# Computed binder variants against ribosomal protein L7Ae from Bacillaceae

The target was ribosomal protein L7Ae from Bacillaceae, in a sequence that may be one domain of the protein.

Target sequence: MTASFLSFLGLAARAGRVKTGDDTVLKEMRKGSLHLVIIASDASPNTQKKFRDKSSYYHVPMLIAKDRDSLGQAIGKHSRVIVGVTDKGFANKLISMLDD

Starting binder sequence: DEEIERIVDEIDRFLDNFPQRYYSDYYGGGLSALAVVLRRVSEEDLRRTLRQLRRFRRLFRRYRELRREYRGLYRAVDRIYRFVRRELRRRRR

Modelled complex:
């Protein structure tokens, strides 16, 4: 049984290691508490640009993956464009899952 | 408190607008794209930018809780500071 990216993201969310929303995720970046940011593939070009710059400046890995509805559903919420992971272990695992 | 929040907002706004201030065609790309943009910026503007980054770094020294609570922001400022310094050094060779 192979865990999917979305299933594992859901596990991270249930463990309390996920933050969502533009302002909340940026706050975690500024604090140094964010270890991965996931941007929905259907995010606007402006949002993608903003978070690519921010993730680079703060040295936080960024993934563009899935869509806002899939990301929201995975973490037990409505649609979410921006999802941050606050645990390095969960972040590293999620990154490895998209190398396939 | 309110003073810390103003400082954080100022620095964050600088980071958001920094590349576009000097290169209107900047479309993002993080630090790699920034290095390319900086090669096109005048030495005068690079030195002005360096002075602003030094001011930000002094604020982190002055407000210990700022550096402790916003380590990510501190490291981001330090990274960009190093990029600007490196470009100025490159031009002197």
């Amino acid at each position: 049984m192979t865990a999917s990216f979305l299933s594992f993201l859901g596990l991270a969310a249930r463990a309390g290691r996920v933050k969502t929303g533009d302002d909340t995720v940026l706050k975690e970046m500024r604090k140094g508490s964010l270890h991965l940011v996931i941007i929905a593939s259907d995010a606007s070009p402006n949002t993608q640009k903003k978070f690519r710059d921010k993730s680079s400046y703060y040295h936080v890995p960024m993934l563009i993956a899935k869509d806002r509805d899939s990301l929201g559903q995975a973490i037990g919420k409505h649609s979410r464009v921006i999802v941050g992971v606050t645990d390095k272990g969960f972040a590293n695992k999620l990154i490895s899952m998209l190398d396939d | 408190d309110e003073e810390i929040e103003r400082i954080v907002d100022e620095i964050d706004r600088f980071l958001d607008n920094f590349p576009q201030r000097y290169y209107s065609d900047y479309y993002g790309g993080g630090l790699s794209a920034l290095a390319v943009v900086l090669r096109r910026v005048s030495e005068e503007d690079l030195r002005r930018t360096l002075r602003q980054l030094r001011r930000f770094r002094r604020l982190f020294r002055r407000y210990r809780e700022l550096r402790r609570e916003y380590r990510g922001l501190y490291r981001a400022v330090d990274r960009i500071y190093r990029f600007v310094r490196r470009e100025l050094r490159r031009r002197r060779r």

The structures and the binding effects reported here were both computed from models, and none has been tested by experiment.

## Helix 1 facing target Arg30 and Lys54

The binder bearing p.Asp12Glu was predicted to engage the target far more tightly than its parent, the starting design. Binder Asp12, in helix 1, formed salt bridges with target Arg30 and Lys54 and a hydrogen bond to target Tyr58. Glu12 kept all of these and also packed against Arg30, probably because its side chain is longer while its charge is the same. Nearby, binder Asp16 gained a hydrogen bond to target Tyr57, while binder Tyr26 and Gly29 lost their contacts with target Asp53. Glu12 was carried forward into the new parent.

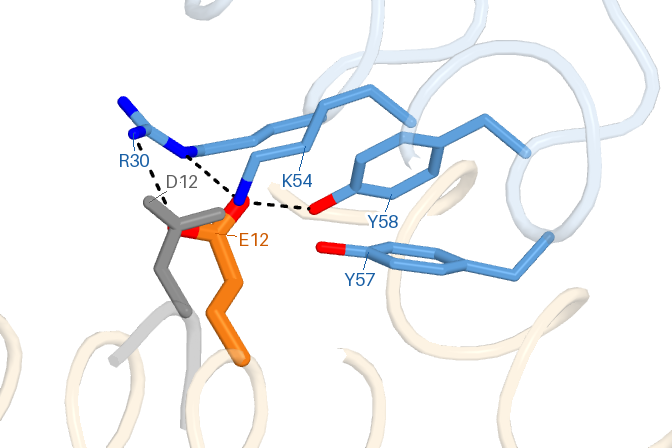
Close-up of p.Asp12Glu, with the old side chain in gray, the new one in orange and target residues Arg30, Lys54, Tyr57 and Tyr58 in blue. Only one of the repeated predictions is pictured each time, with dashes for its possible hydrogen bonds; only those that persist from model to model count as bonds in the text.

## Helix 5 and the target's Tyr57 and Tyr58

In terms of predicted binding, p.Gly72Leu was a large step backward from the parent. Gly72 lies in binder helix 5, where its backbone hydrogen-bonds with the backbone of target Arg30. With leucine there, the model no longer placed the binder reliably, so no new contacts can be described. A likely reason is size: glycine has no side chain to accommodate where the two backbones meet, and leucine has a bulky one. The parent was unchanged.

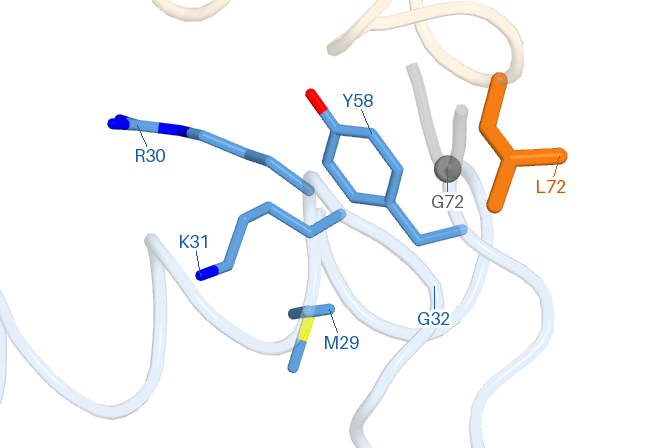
Close-up of p.Gly72Leu with target residues Met29, Arg30, Lys31, Gly32 and Tyr58.

For the variant combining p.Leu15Lys, p.Tyr70Asp and p.Ala76Lys, predicted binding to the target was much lower. In the parent, binder Leu15 (helix 1) packed on target Tyr57, Tyr70 (a loop) on Arg30, and Ala76 (helix 5) on Tyr57 and Tyr58. No dependable placement remained after the changes. Putting charged lysines in place of nonpolar side chains beside the tyrosines may have contributed, but the three mutations were made together and their shares cannot be separated. The parent was kept.

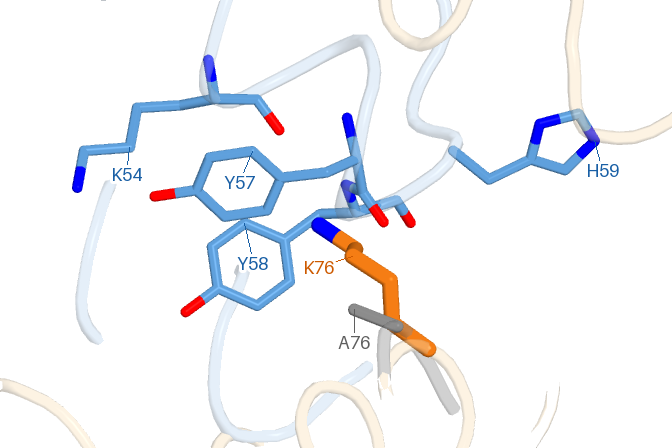
Close-up of p.Ala76Lys, with the variant laid onto the earlier design's pose, and target residues Lys54, Tyr57, Tyr58 and His59.

The binder bearing p.Leu15Glu was predicted to engage the target far less tightly than the parent. This variant changed position 15 alone. Leu15 had packed against target Tyr57; with glutamate in its place, the modeled complex could not be trusted to show any specific contact. The loss is consistent with a nonpolar side chain being exchanged for a charged one beside an aromatic residue. The parent again stood.

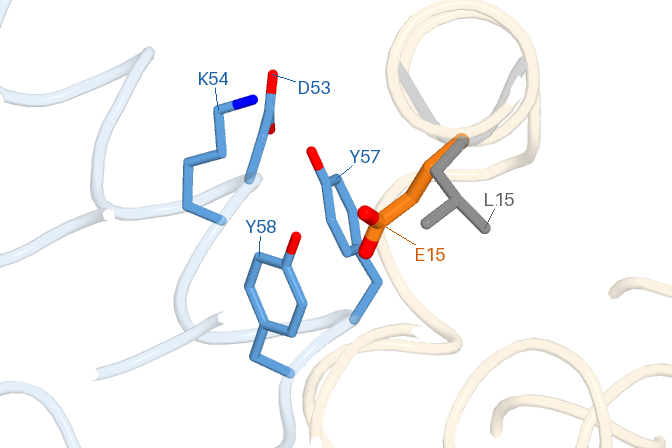
Close-up of p.Leu15Glu, with the variant laid onto the earlier design's pose, and target residues Asp53, Lys54, Tyr57 and Tyr58.

In terms of predicted binding, p.Leu73Ile with p.Arg75Pro was a large step backward from the parent. Both positions are in binder helix 5. Leu73 packed on target Tyr58 and shared a backbone-to-backbone hydrogen bond with target Arg30, whereas Arg75 only grazed target Gly32. The altered binder had no reliable modeled placement. Proline often disturbs a helix, which may have mattered here, but the pair does not show which mutation was responsible. Neither was carried forward.

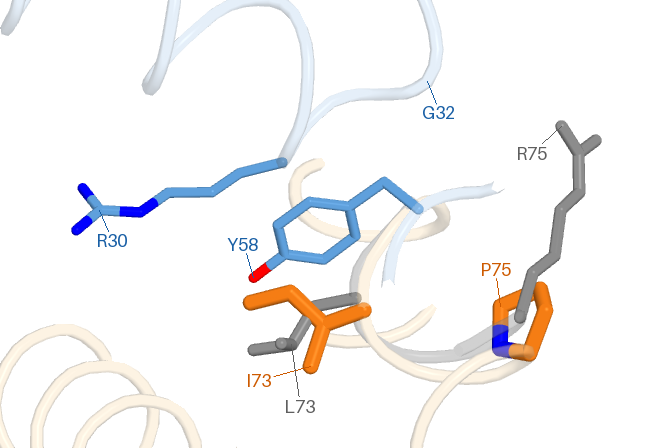
Close-up of p.Leu73Ile and p.Arg75Pro with target residues Arg30, Gly32 and Tyr58.

## Helix 1 beside target Ser56 and Tyr57

For p.Pro19Trp with p.Ser32Ala, predicted binding to the target was higher, by a plain margin. Binder Pro19, in helix 1, had no steady contact with the target. Trp19 packed on target Asp53, Ser56 and Tyr57 and formed a hydrogen bond to Ser56. Binder residue 32, in helix 2, made no steady contact as either serine or alanine. The large aromatic side chain of Trp19 is therefore the likelier source of the gain, although the two mutations were not tested apart. Both entered the new parent.

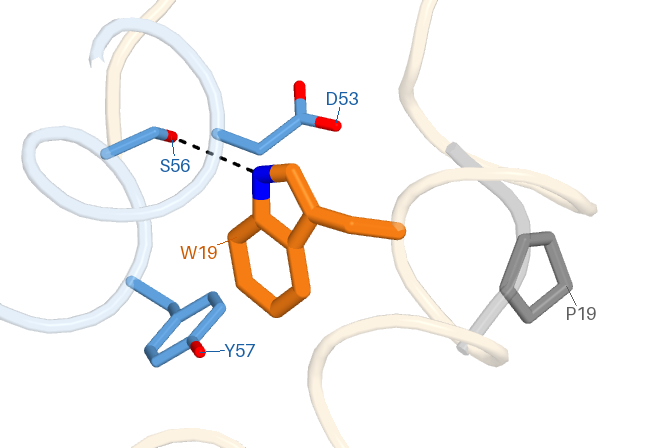
Close-up of p.Pro19Trp, with the old binder laid onto the new pose, and target residues Asp53, Ser56 and Tyr57.

The binder bearing p.Glu12Asp and p.Leu73Ala was predicted to engage the target far less tightly than the parent. Asp12 kept the salt bridges to target Arg30 and Lys54 and the hydrogen bond to Tyr58, but not the packing on Arg30. Ala73 kept its backbone hydrogen bonding with Arg30 but lost its packing on Tyr58. Some contacts appeared elsewhere, including binder Val8 against Arg30, without making up the deficit. Both new side chains are shorter, which may explain the lost packing, but this pair does not divide the effect. The parent was retained.

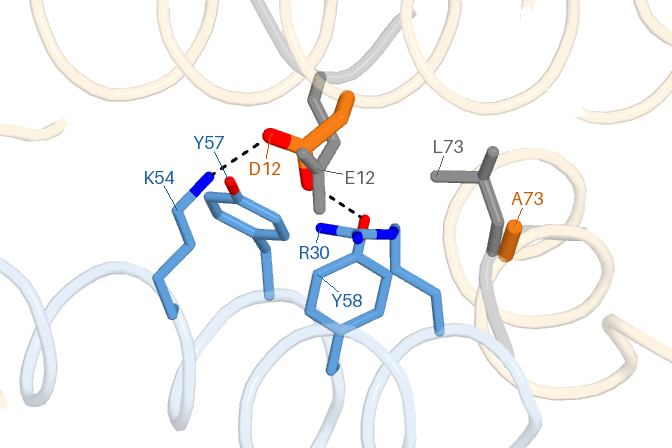
Close-up of p.Glu12Asp and p.Leu73Ala with target residues Arg30, Lys54, Tyr57 and Tyr58.

In terms of predicted binding, p.Glu12Asp with p.Tyr27Pro was a step backward from the parent, plain rather than large. Asp12 again kept its polar contacts and lost its packing on target Arg30. In the binder's loop, Tyr27 had packed on target Arg52, and Pro27 made no steady contact. Binder Asp16 also stopped packing on target Tyr57, and Trp19 lost its hydrogen bond to Ser56. The shorter acid at position 12 may account for part of the loss, but the pair leaves this open. The parent did not change.

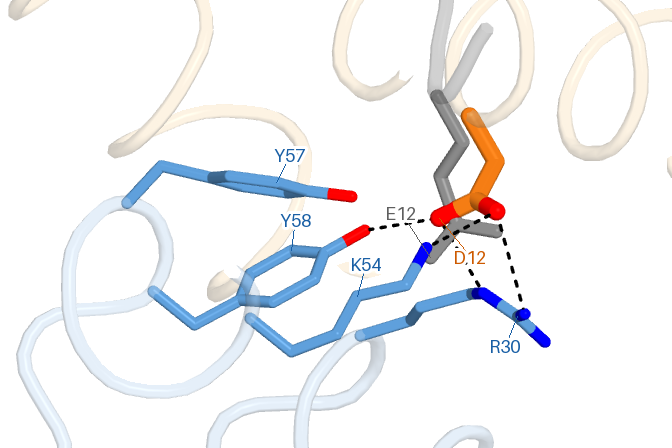
Close-up of p.Glu12Asp with target residues Arg30, Lys54, Tyr57 and Tyr58.

For p.Glu12Tyr with p.Arg71Tyr, predicted binding to the target was much lower. Glu12 held salt bridges to target Arg30 and Lys54, while binder Arg71, in helix 5, had only slight contact with target Arg30 and Lys31. The model offered no trustworthy placement for the double variant. Tyrosine carries no negative charge to pair with Arg30 and Lys54, a probable cause, though the contribution of position 71 is unknown. The parent remained in place.

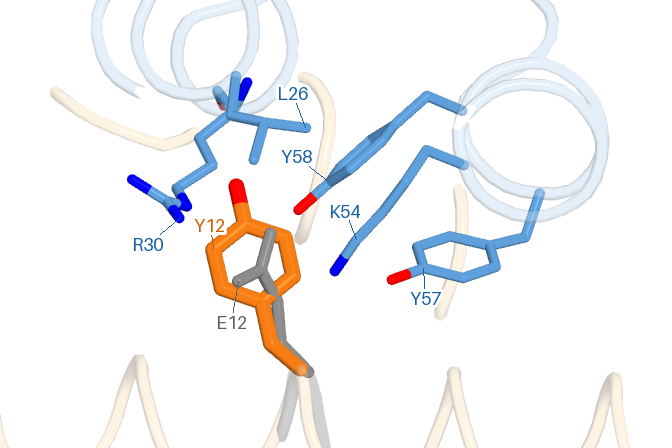
Close-up of p.Glu12Tyr, with the variant laid onto the earlier design's pose, and target residues Leu26, Arg30, Lys54, Tyr57 and Tyr58.

## The loop and the edges of the interface

The binder bearing p.Gly29Ala was predicted to engage the target about as tightly as the parent did. Residue 29 sits in a binder loop and, in this parent, had no steady contact with the target. Alanine made none either, which fits the absence of a clear effect. The mutation was not carried forward.

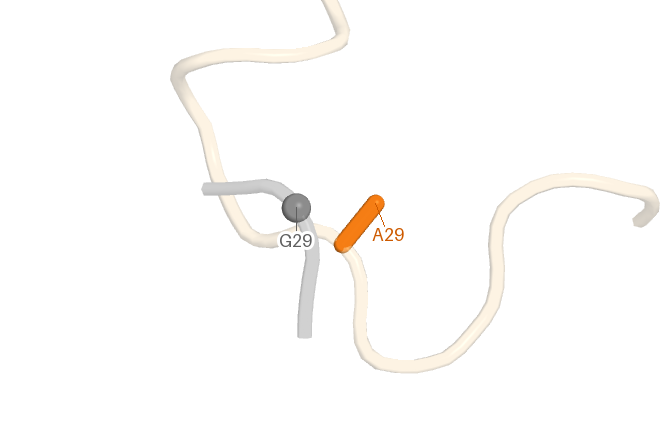
Close-up of p.Gly29Ala, where no target residue is close enough to be drawn.

In terms of predicted binding, the combination of p.Leu50Arg, p.Arg71Pro and p.Tyr74Gln was neither a clear gain nor a clear loss relative to the parent. Binder residues 50, in helix 3, and 74, in helix 5, lacked steady target contacts before and after. At position 71, proline packed on target Lys31, where arginine had made only marginal contact with Arg30 and Lys31. Removing a positive charge near two others may have eased that site, but any such benefit did not show in the overall result. The parent was left as it was.

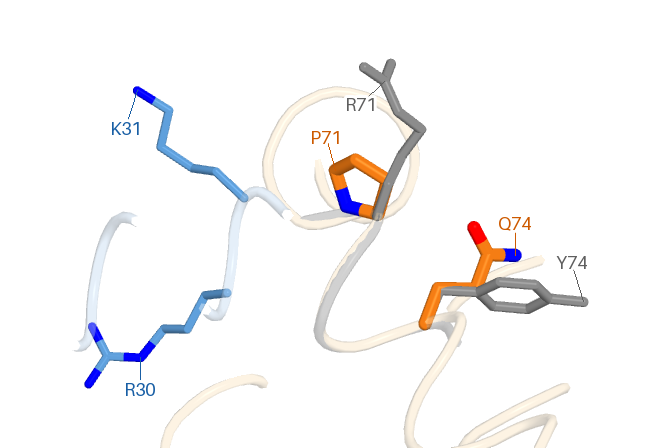
Close-up of p.Arg71Pro and p.Tyr74Gln with target residues Arg30 and Lys31.

For p.Glu12Asp alone, predicted binding to the target was much lower. The salt bridges to target Arg30 and Lys54 and the hydrogen bond to Tyr58 all survived. What disappeared was the packing of residue 12 on Arg30, along with the hydrogen bond from binder Trp19 to target Ser56. Charge was unchanged, so the shorter reach of aspartate is the likeliest reason. Glu12 stayed in the parent.

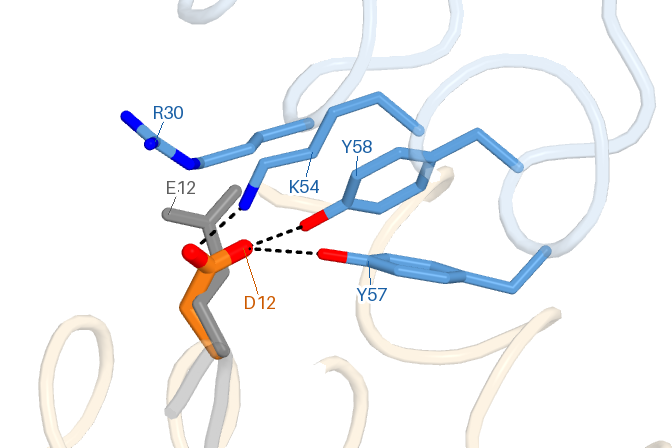
Close-up of p.Glu12Asp, made alone, with target residues Arg30, Lys54, Tyr57 and Tyr58.

The binder bearing p.Glu12Asp and p.Tyr27Trp was predicted to engage the target far less tightly than the parent. Position 12 showed the same pattern, with its polar contacts kept and its packing on target Arg30 gone. Trp27, despite its size, had no steady contact in place of Tyr27's packing on target Arg52. The shorter acid alone could account for a loss of this kind, so the effect of Trp27 remains unclear. Neither mutation was adopted.

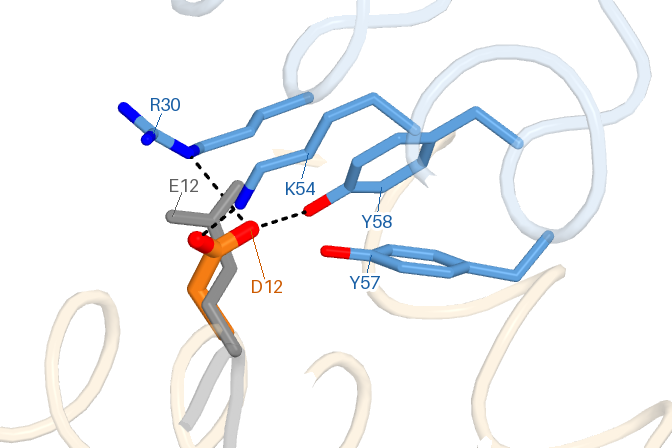
Close-up of p.Glu12Asp, from the variant that also carried p.Tyr27Trp, with target residues Arg30, Lys54, Tyr57 and Tyr58.

## Helix 5 and the loop near target Arg30 and Lys31

In terms of predicted binding, p.Leu73Ala alone was a large step backward from the parent. The backbone hydrogen bonding between binder residue 73 and target Arg30 persisted, but the packing on target Tyr58 was lost, as was binder Ala76's packing on Tyr57. Alanine is probably too small to fill the place of leucine against the tyrosine. Leu73 was retained.

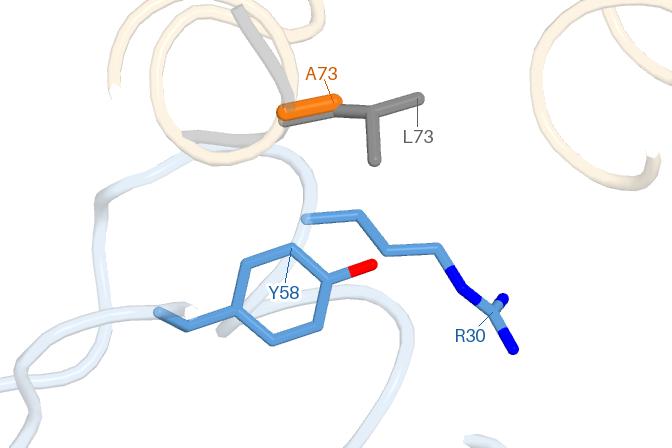
Close-up of p.Leu73Ala with target residues Arg30 and Tyr58.

For p.Arg71Pro alone, predicted binding to the target was steady. Pro71 packed on target Lys31, whereas Arg71 had only skirted Arg30 and Lys31. Against that, binder Trp19 lost its hydrogen bond to target Ser56 and Tyr27 its packing on Arg52. These small gains and losses may have offset one another. The parent kept Arg71.

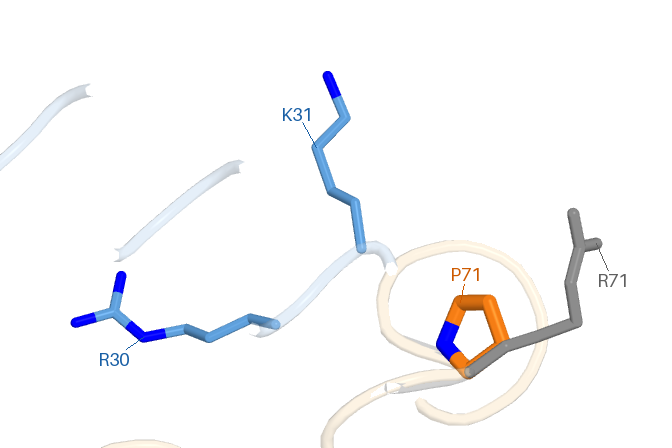
Close-up of p.Arg71Pro, made alone, with target residues Arg30 and Lys31.

The binder bearing p.Tyr70Lys was predicted to engage the target about as tightly as the parent did. Loop residue Tyr70 had packed on target Arg30; Lys70 touched Arg30 and Lys31 only lightly. A positive charge seems poorly matched to these neighbors, but new contacts with Arg30 from binder Val8 and the backbone of Arg71 may have compensated. The parent kept Tyr70.

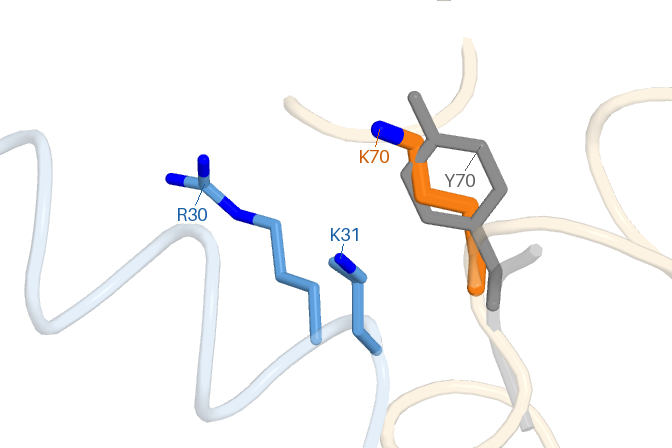
Close-up of p.Tyr70Lys with target residues Arg30 and Lys31.

In terms of predicted binding, the combination of p.Tyr27Pro, p.Leu50Arg and p.Arg71Pro was a plain improvement over the parent. Pro27 had only faint contact with target Arg52, where Tyr27 had packed. Arg50 remained without steady contact, and Pro71 packed on target Lys31. Binder Val8 gained packing on Arg30, while Asp16 lost its packing on Tyr57. These contacts do not clearly explain the gain. Pro71 had no clear effect alone, so Pro27 or the combination may matter, but neither was isolated. All three mutations were carried forward.

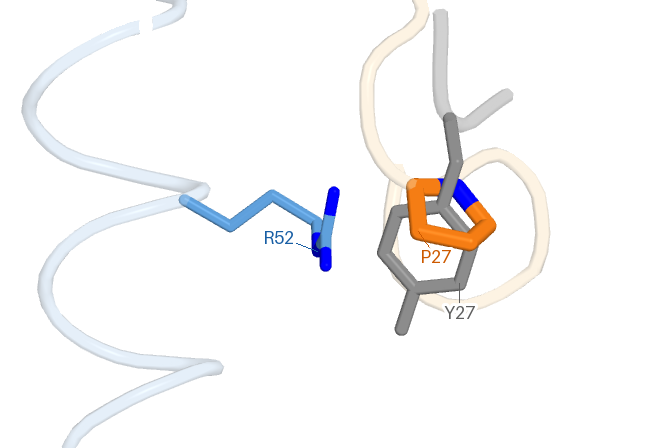
Close-up of p.Tyr27Pro with target residue Arg52.

This last variant was the best design overall, with predicted binding far better than that of the starting binder.

Final binder sequence: DEEIERIVDEIERFLDNFWQRYYSDYPGGGLAALAVVLRRVSEEDLRRTRRQLRRFRRLFRRYRELRREYPGLYRAVDRIYRFVRRELRRRRR

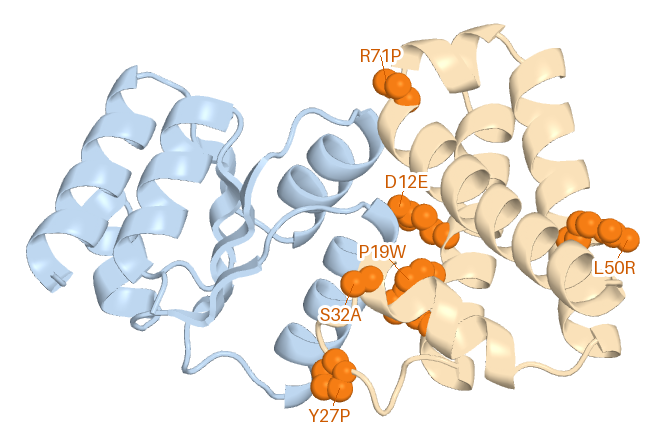
The whole final complex, with the target in pale blue, the binder in pale orange and the side chains that differ from the start as orange spheres.

## What this target wants from a binder

The predictions favor a negatively charged side chain at binder position 12, long enough to pack on target Arg30 while pairing with Arg30 and Lys54. Glutamate met that need; aspartate kept the charge pairing but was much weaker when tested alone. Asp16, which also pairs with Lys54, was never varied.

Target Tyr57 and Tyr58 call for nonpolar neighbors. Leucine suited positions 15 and 73, where glutamate and alanine, respectively, brought large predicted losses. Small Ala76 fits the same surface, but lysine there was tried only alongside other changes. A large aromatic side chain at position 19 is favored for reaching Asp53, Ser56 and Tyr57, with slight doubt because Ala32 arrived with it.

Position 72 is best left as glycine, close to the backbone of Arg30. The edges are more forgiving: position 70 accepted lysine and position 71 accepted proline without a clear change. Proline at position 27 is promising only in the final combination. The main things to avoid are charge beside the tyrosines, bulk at position 72 and a shortened side chain at position 12 or 73.